The target was an Imm26 family immunity protein.

Target sequence: MFKKGKKLSLSAGDIFAVPLRGRGYGFGRLLYMEGRWRLAEFFPVFKPSHTYSDSIVESGRLIPVHNIMTFAIEAGDWPLIGHDPVFVFNDIDDLVFYKGLKDSRQFFKINGELLNPDEVRALPSASSMPQSAEYISDLLWDKLVAEGRVEFNSID

Starting minibinder sequence: HREETEEEKRELERYARMILKEAVREMREQVRQIEESRTLTLEEQRAVFRNQRAFLRRIIRDHPNADLHRDVRRVLRQVNRDTRDNERRNRQ

All structures were computed rather than measured, so every effect on binding described here is a prediction.

## Design 1: E8→N

Binder E8, in the first helix, lay against target L8 and was replaced with asparagine. Predicted affinity after the edit was essentially unchanged, and the starting design remained the reference, the best design so far. N8 only grazed target K7, and binder E4 also left target L8, suggesting that these contacts contributed little.

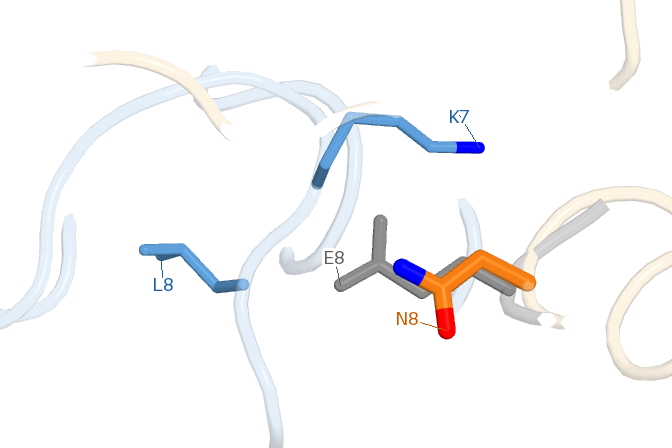
E8→N beside target K7 and L8, with the old side chain in gray, the new one in orange and target residues in blue. In every panel, a dashed line is a polar contact in that particular model; some don't hold up in repeat predictions, and the text doesn't count them.

## Design 2: I59→R

This design examined arginine in place of binder I59, which rested on target M69 from the second helix. Predicted binding was greatly diminished. No reliable pose emerged, so new contacts could not be assigned. A long, charged side chain was probably ill suited to this hydrophobic site.

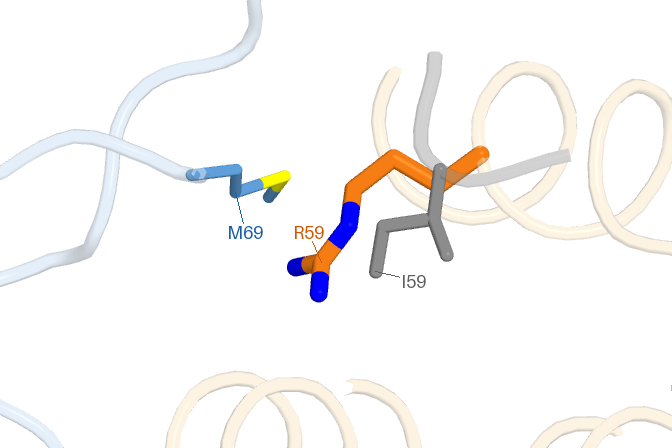
I59→R beside target M69.

## Design 3: E26→G

Glycine replaced binder E26, a first-helix residue that touched target M129 and hydrogen-bonded to the backbone of target G100. The computed effect on binding, judged against the reference, was a reduction. G26 made no lasting contact, and binder E4 left target L8. Lost packing on M129 or glycine's low helix propensity may have been responsible.

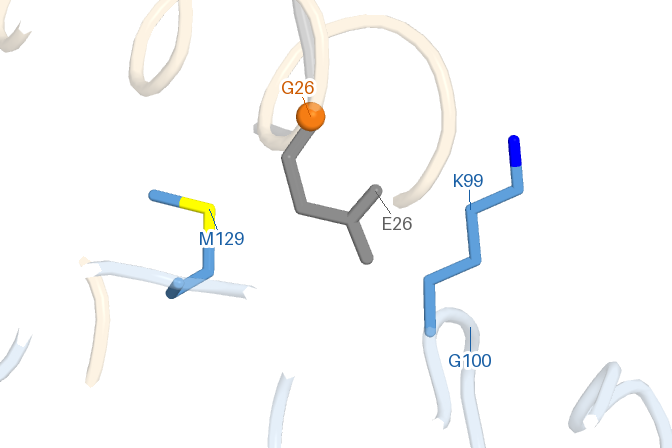
E26→G with target K99, G100 and M129.

## Design 4: I59→V

Binder I59, in contact with target M69, was shortened to valine. Under this variant, interaction with the target was predicted to be disfavoured. V59 no longer reached M69 and merely brushed target F71. Binder R58 also lost its salt bridge to target E134, and binder E4 its contact with target L8. The position appeared to need reach as well as hydrophobicity.

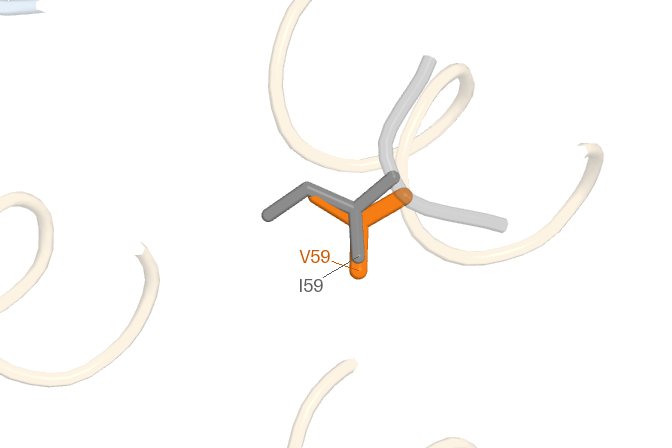
I59→V, with the old binder superimposed on the new pose.

## Design 5: E26→S

Serine replaced binder E26, the partner of target G100 and M129. The variant was predicted to bind much like the reference, which was retained. S26 still touched M129, although the hydrogen bond to G100 was lost, as was the contact of binder E4 with target L8. The hydrogen bond thus seemed dispensable, pointing to packing or helix stability as glycine's shortcoming.

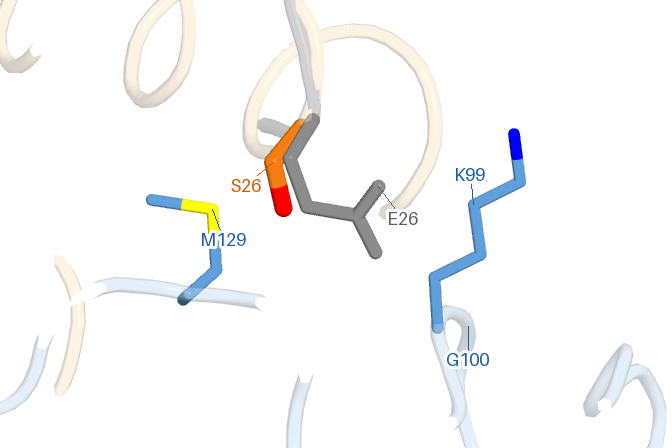
E26→S with target K99, G100 and M129.

## Design 6: R46→K

Binder R46, in the second helix, had no persistent contact with the target. Changing it to lysine was expected to leave affinity intact, and the edit was not kept. K46 likewise did not engage the target, so exchanging one positive side chain for another presumably mattered little.

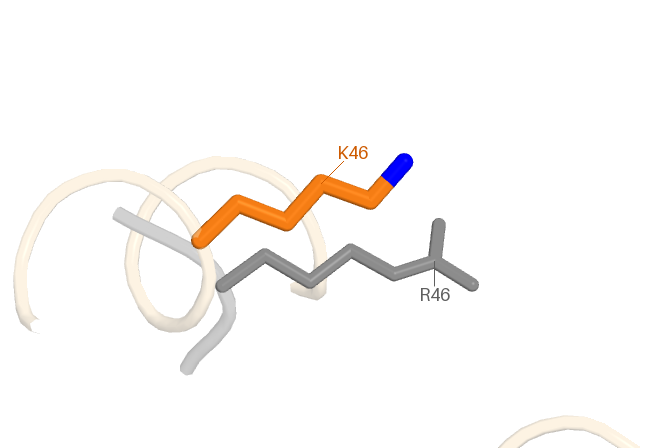
R46→K, with no target residue near enough to be drawn.

## Design 7: Y15→P

Proline replaced binder Y15, which extended from the first helix against target R36, R38 and F71 and hydrogen-bonded to the target backbone at I68 and T70. Predicted affinity after the edit was sharply reduced. P15 scarcely reached target R38, and the pose shifted: binder F55 met target P130, while binder E4 and E8 left target L8. Proline removed the aromatic ring and its hydroxyl and probably disturbed the helix, effects that could not be separated.

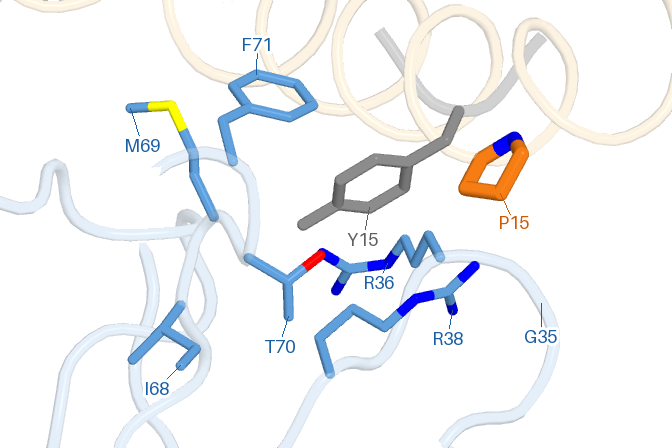
Y15→P among target R36, R38, I68, T70 and F71.

## Design 8: L12→Q

Here glutamine was examined in place of binder L12, which leaned on target F71 from the first helix. Modelled binding was largely unaffected, and the reference stood. Q12 instead hydrogen-bonded to target E74, a polar interaction that may have offset the lost hydrophobic contact.

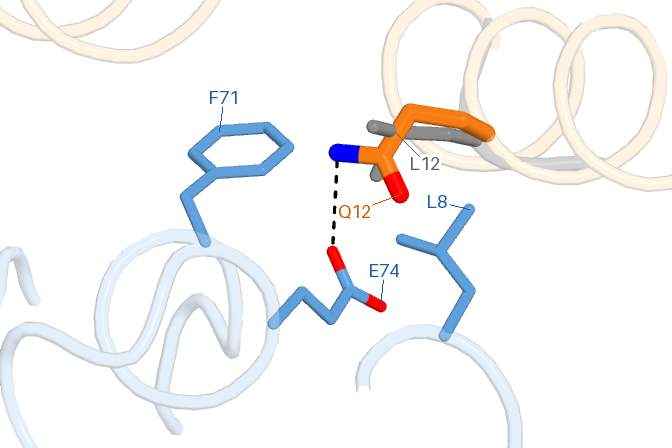
L12→Q with target L8, F71 and E74.

## Design 9: V48→M

Binder V48, in the second helix, sat against target L101 and was changed to methionine. Relative to the reference, the predicted effect was a reduction in binding. M48 still touched L101, but the binder shifted. Its I19 lost target F71, its E4 and E8 left target L8, and its E8 and T39 settled against target K7 and D103, respectively. The longer side chain probably could not fit without displacing the binder.

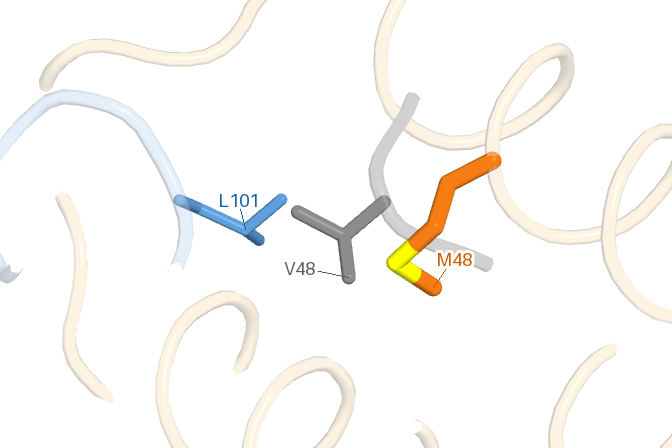
V48→M beside target L101.

## Design 10: R38→L

Leucine replaced binder R38, which lay in the loop between the helices and only skimmed target D103. Under this variant, the computed interaction was about as favourable as before, and the reference was retained. L38 found no stable partner, and binder E4 left target L8. The arginine had apparently added little.

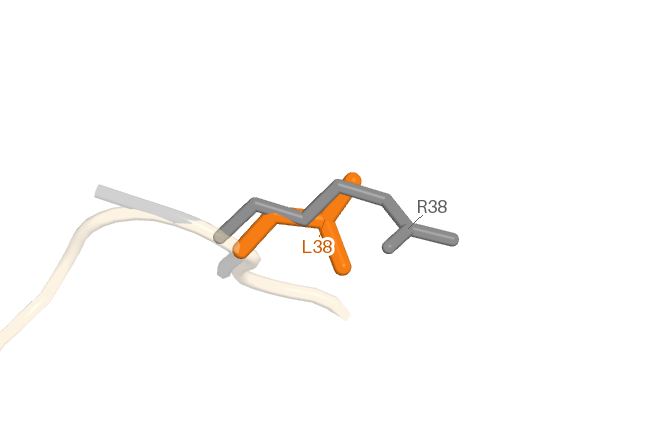
Binder R38→L, with no target residue near enough to be drawn.

## Design 11: E8→F

Binder E8, adjoining target L8, was changed to phenylalanine. This design was predicted to bind about as tightly as the reference and was not carried forward. F8 lay against target L8 and E74. Since acidic, amide and aromatic side chains fared alike, the position seemed peripheral.

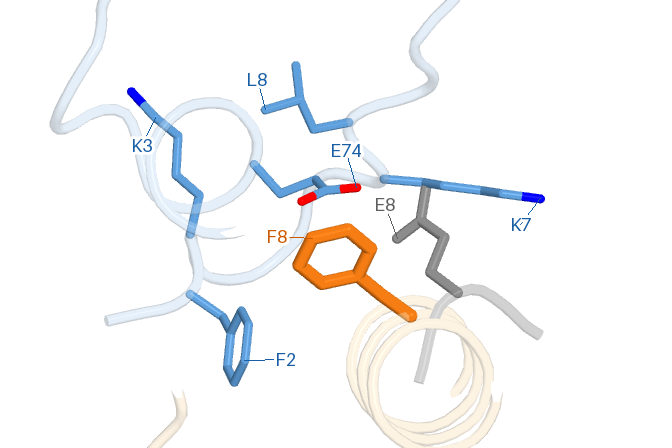
E8→F with target F2, K3, K7, L8 and E74.

## Design 12: T39→Y

Binder T39, in the connecting loop, hydrogen-bonded to target D103. Its replacement with tyrosine was expected to lower affinity. Y39 rested on D103 without that bond, while binder R58 lost its salt bridge to target E134 and binder E4 left target L8. Threonine's short side chain probably placed its hydroxyl better for the carboxylate, though the distant losses may have contributed.

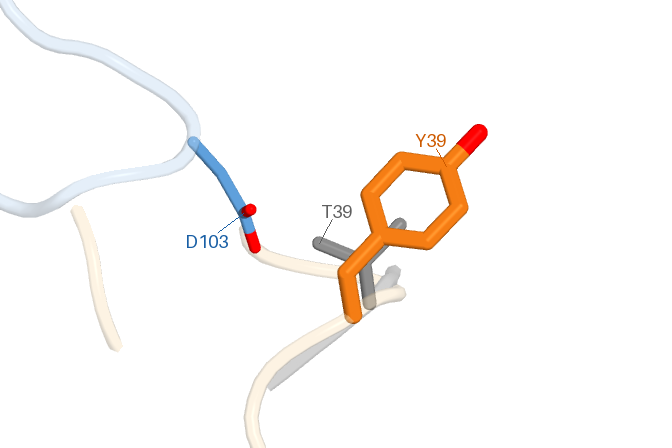
T39→Y beside target D103.

## Design 13: L12→I

Isoleucine replaced binder L12, a neighbour of target F71. Predicted affinity after the edit was little changed, leaving the reference in place. I12 kept F71 and also reached target E74. Together with the glutamine variant, this suggested a position tolerant of differing shape and polarity.

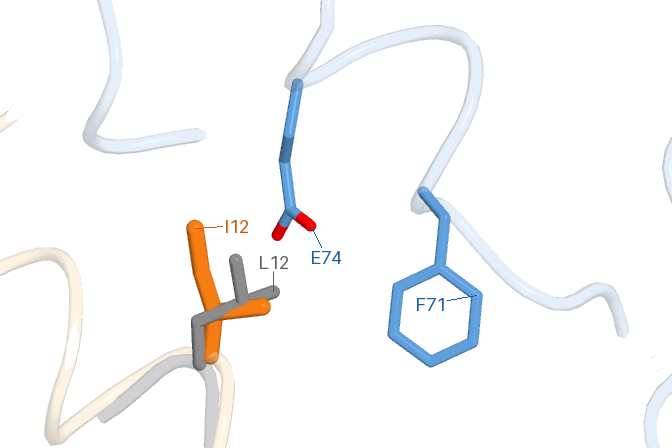
L12→I with target F71 and E74.

## Design 14: E4→F

This design examined phenylalanine in place of binder E4, which touched target L8 from the N-terminal loop. Predicted binding was enhanced, and the design became the reference. F4 nestled against target L8, F71, E74 and A75. Binder H1 gained contact with A75, and binder R2 formed a backbone-to-backbone hydrogen bond with it. Binder E11 reached target L8, although binder A16 lost F71. The ring probably anchored the N-terminus on a partly hydrophobic surface where glutamate would have faced the like charge of E74.

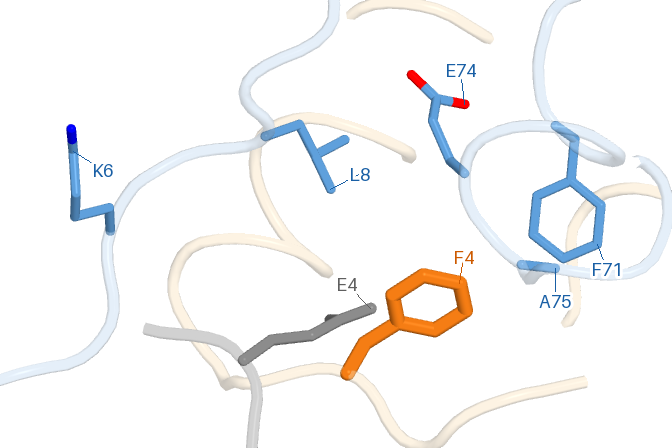
E4→F among target K6, L8, F71, E74 and A75.

## Design 15: H1→R

In the new reference, binder H1 lay against target F71 and A75, and it was changed to arginine. The computed effect on binding was neutral, so histidine was kept. R1 preserved those contacts and added a salt bridge to target D77. At a presumably mobile chain end, the costs of desolvation and ordering may have cancelled that gain.

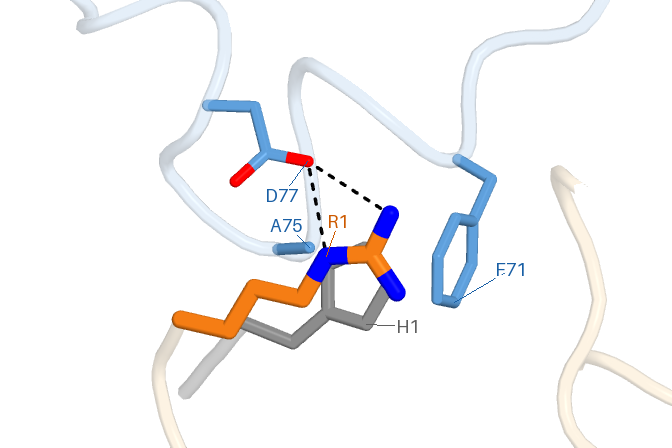
H1→R with target F71, A75 and D77.

## Design 16: R58→E

Glutamate replaced binder R58, a second-helix residue that in this reference touched target S132 without a salt bridge to target E134. Under this variant, interaction with the target was predicted to be favoured, and the edit joined E4→F in the reference. E58 fitted against target M69, F71, S132 and A133 and hydrogen-bonded to the backbone of A133. Elsewhere, binder E7 formed a salt bridge with target K7, which binder E8 also met, while binder R2 reached target L8 as binder E8, E11 and L12 left it. Because A133 lay at the start of a target helix, the carboxylate plausibly satisfied an exposed backbone amide.

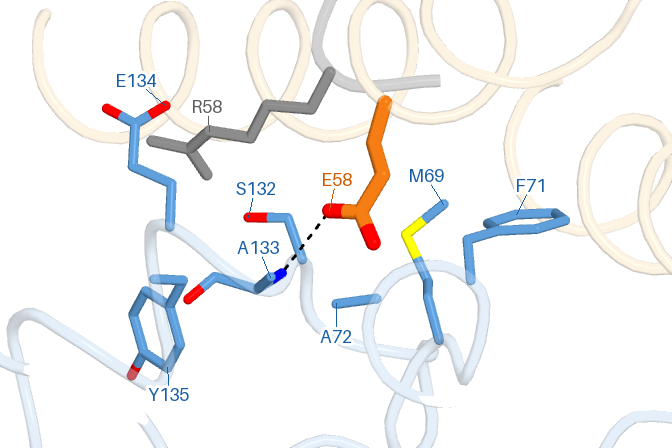
R58→E among target M69, F71, S132, A133 and E134.

## Design 17: H63→V

Binder H63, in the loop after the second helix, had no persistent target contact in the current reference and was changed to valine. The variant was predicted to bind more tightly and became the reference. V63 settled against target F71, suggesting that a compact nonpolar side chain suited the ring better than the more polar histidine did.

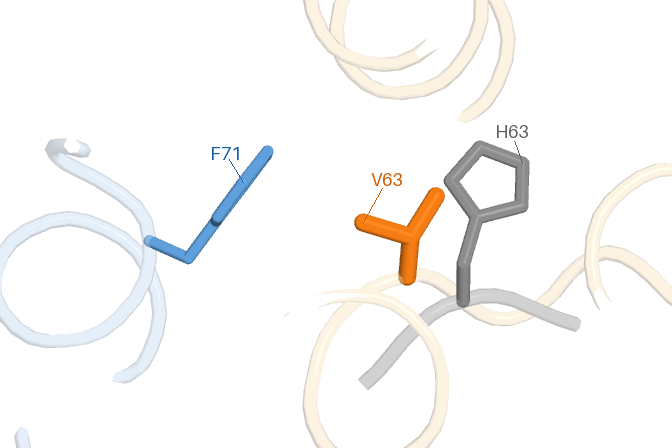
H63→V beside target F71.

## Design 18: Y15→W

Binder Y15 now touched target R38 and F71 and hydrogen-bonded to the backbone of target I68. Its replacement with tryptophan was expected to leave affinity about the same, and tyrosine was retained. W15 lay against target R38, M69 and F71 and bonded instead to the backbone of target G35. Either aromatic hydrogen-bond donor apparently served this site.

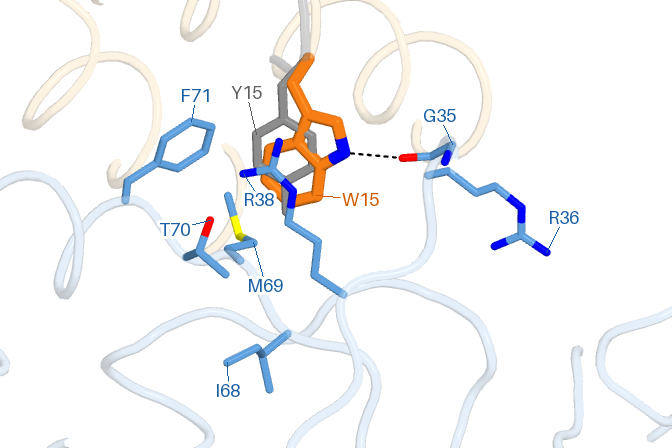
Y15→W among target G35, R38, I68, M69 and F71.

## Sequence and interface

The best design of the series combined E4→F, R58→E and H63→V, and its predicted binding ranked far above that of the start.

Final sequence: HREFTEEEKRELERYARMILKEAVREMREQVRQIEESRTLTLEEQRAVFRNQRAFLREIIRDVPNADLHRDVRRVLRQVNRDTRDNERRNRQ

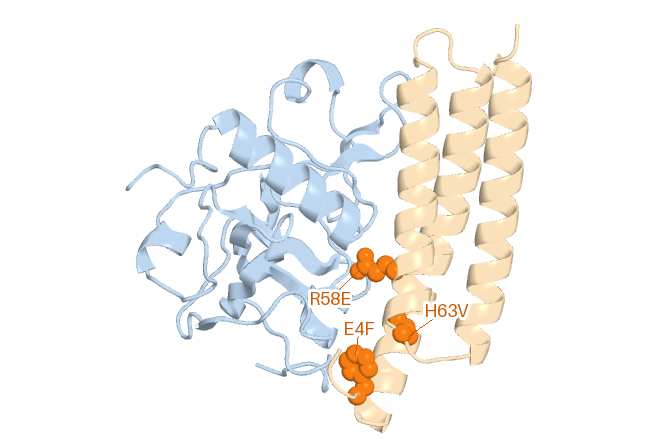
The final complex, with the target in pale blue, the binder in pale orange and side chains that differ from the start as orange spheres.

The predictions favoured a binder that enclosed the hydrophobic patch at target M69 and F71. On the binder, this meant phenylalanine at position 4, tyrosine or tryptophan at 15, isoleucine at 59 and valine at 63, alongside the unedited I19. Glutamate at binder position 58 bordered the patch and engaged the backbone of target A133. Around target L101 and D103, the models preferred a compact valine at binder position 48 and a short hydrogen-bonding threonine at 39, while either glutamate or serine at 26 maintained contact with target M129.

Binder positions 1, 8, 12, 38 and 46 tolerated the edits tried, and added contacts there brought no clear predicted gain. The predictions argued against arginine or a shorter side chain at binder position 59, greater bulk at 39 or 48, and the helix-destabilising residues proline at 15 and glycine at 26.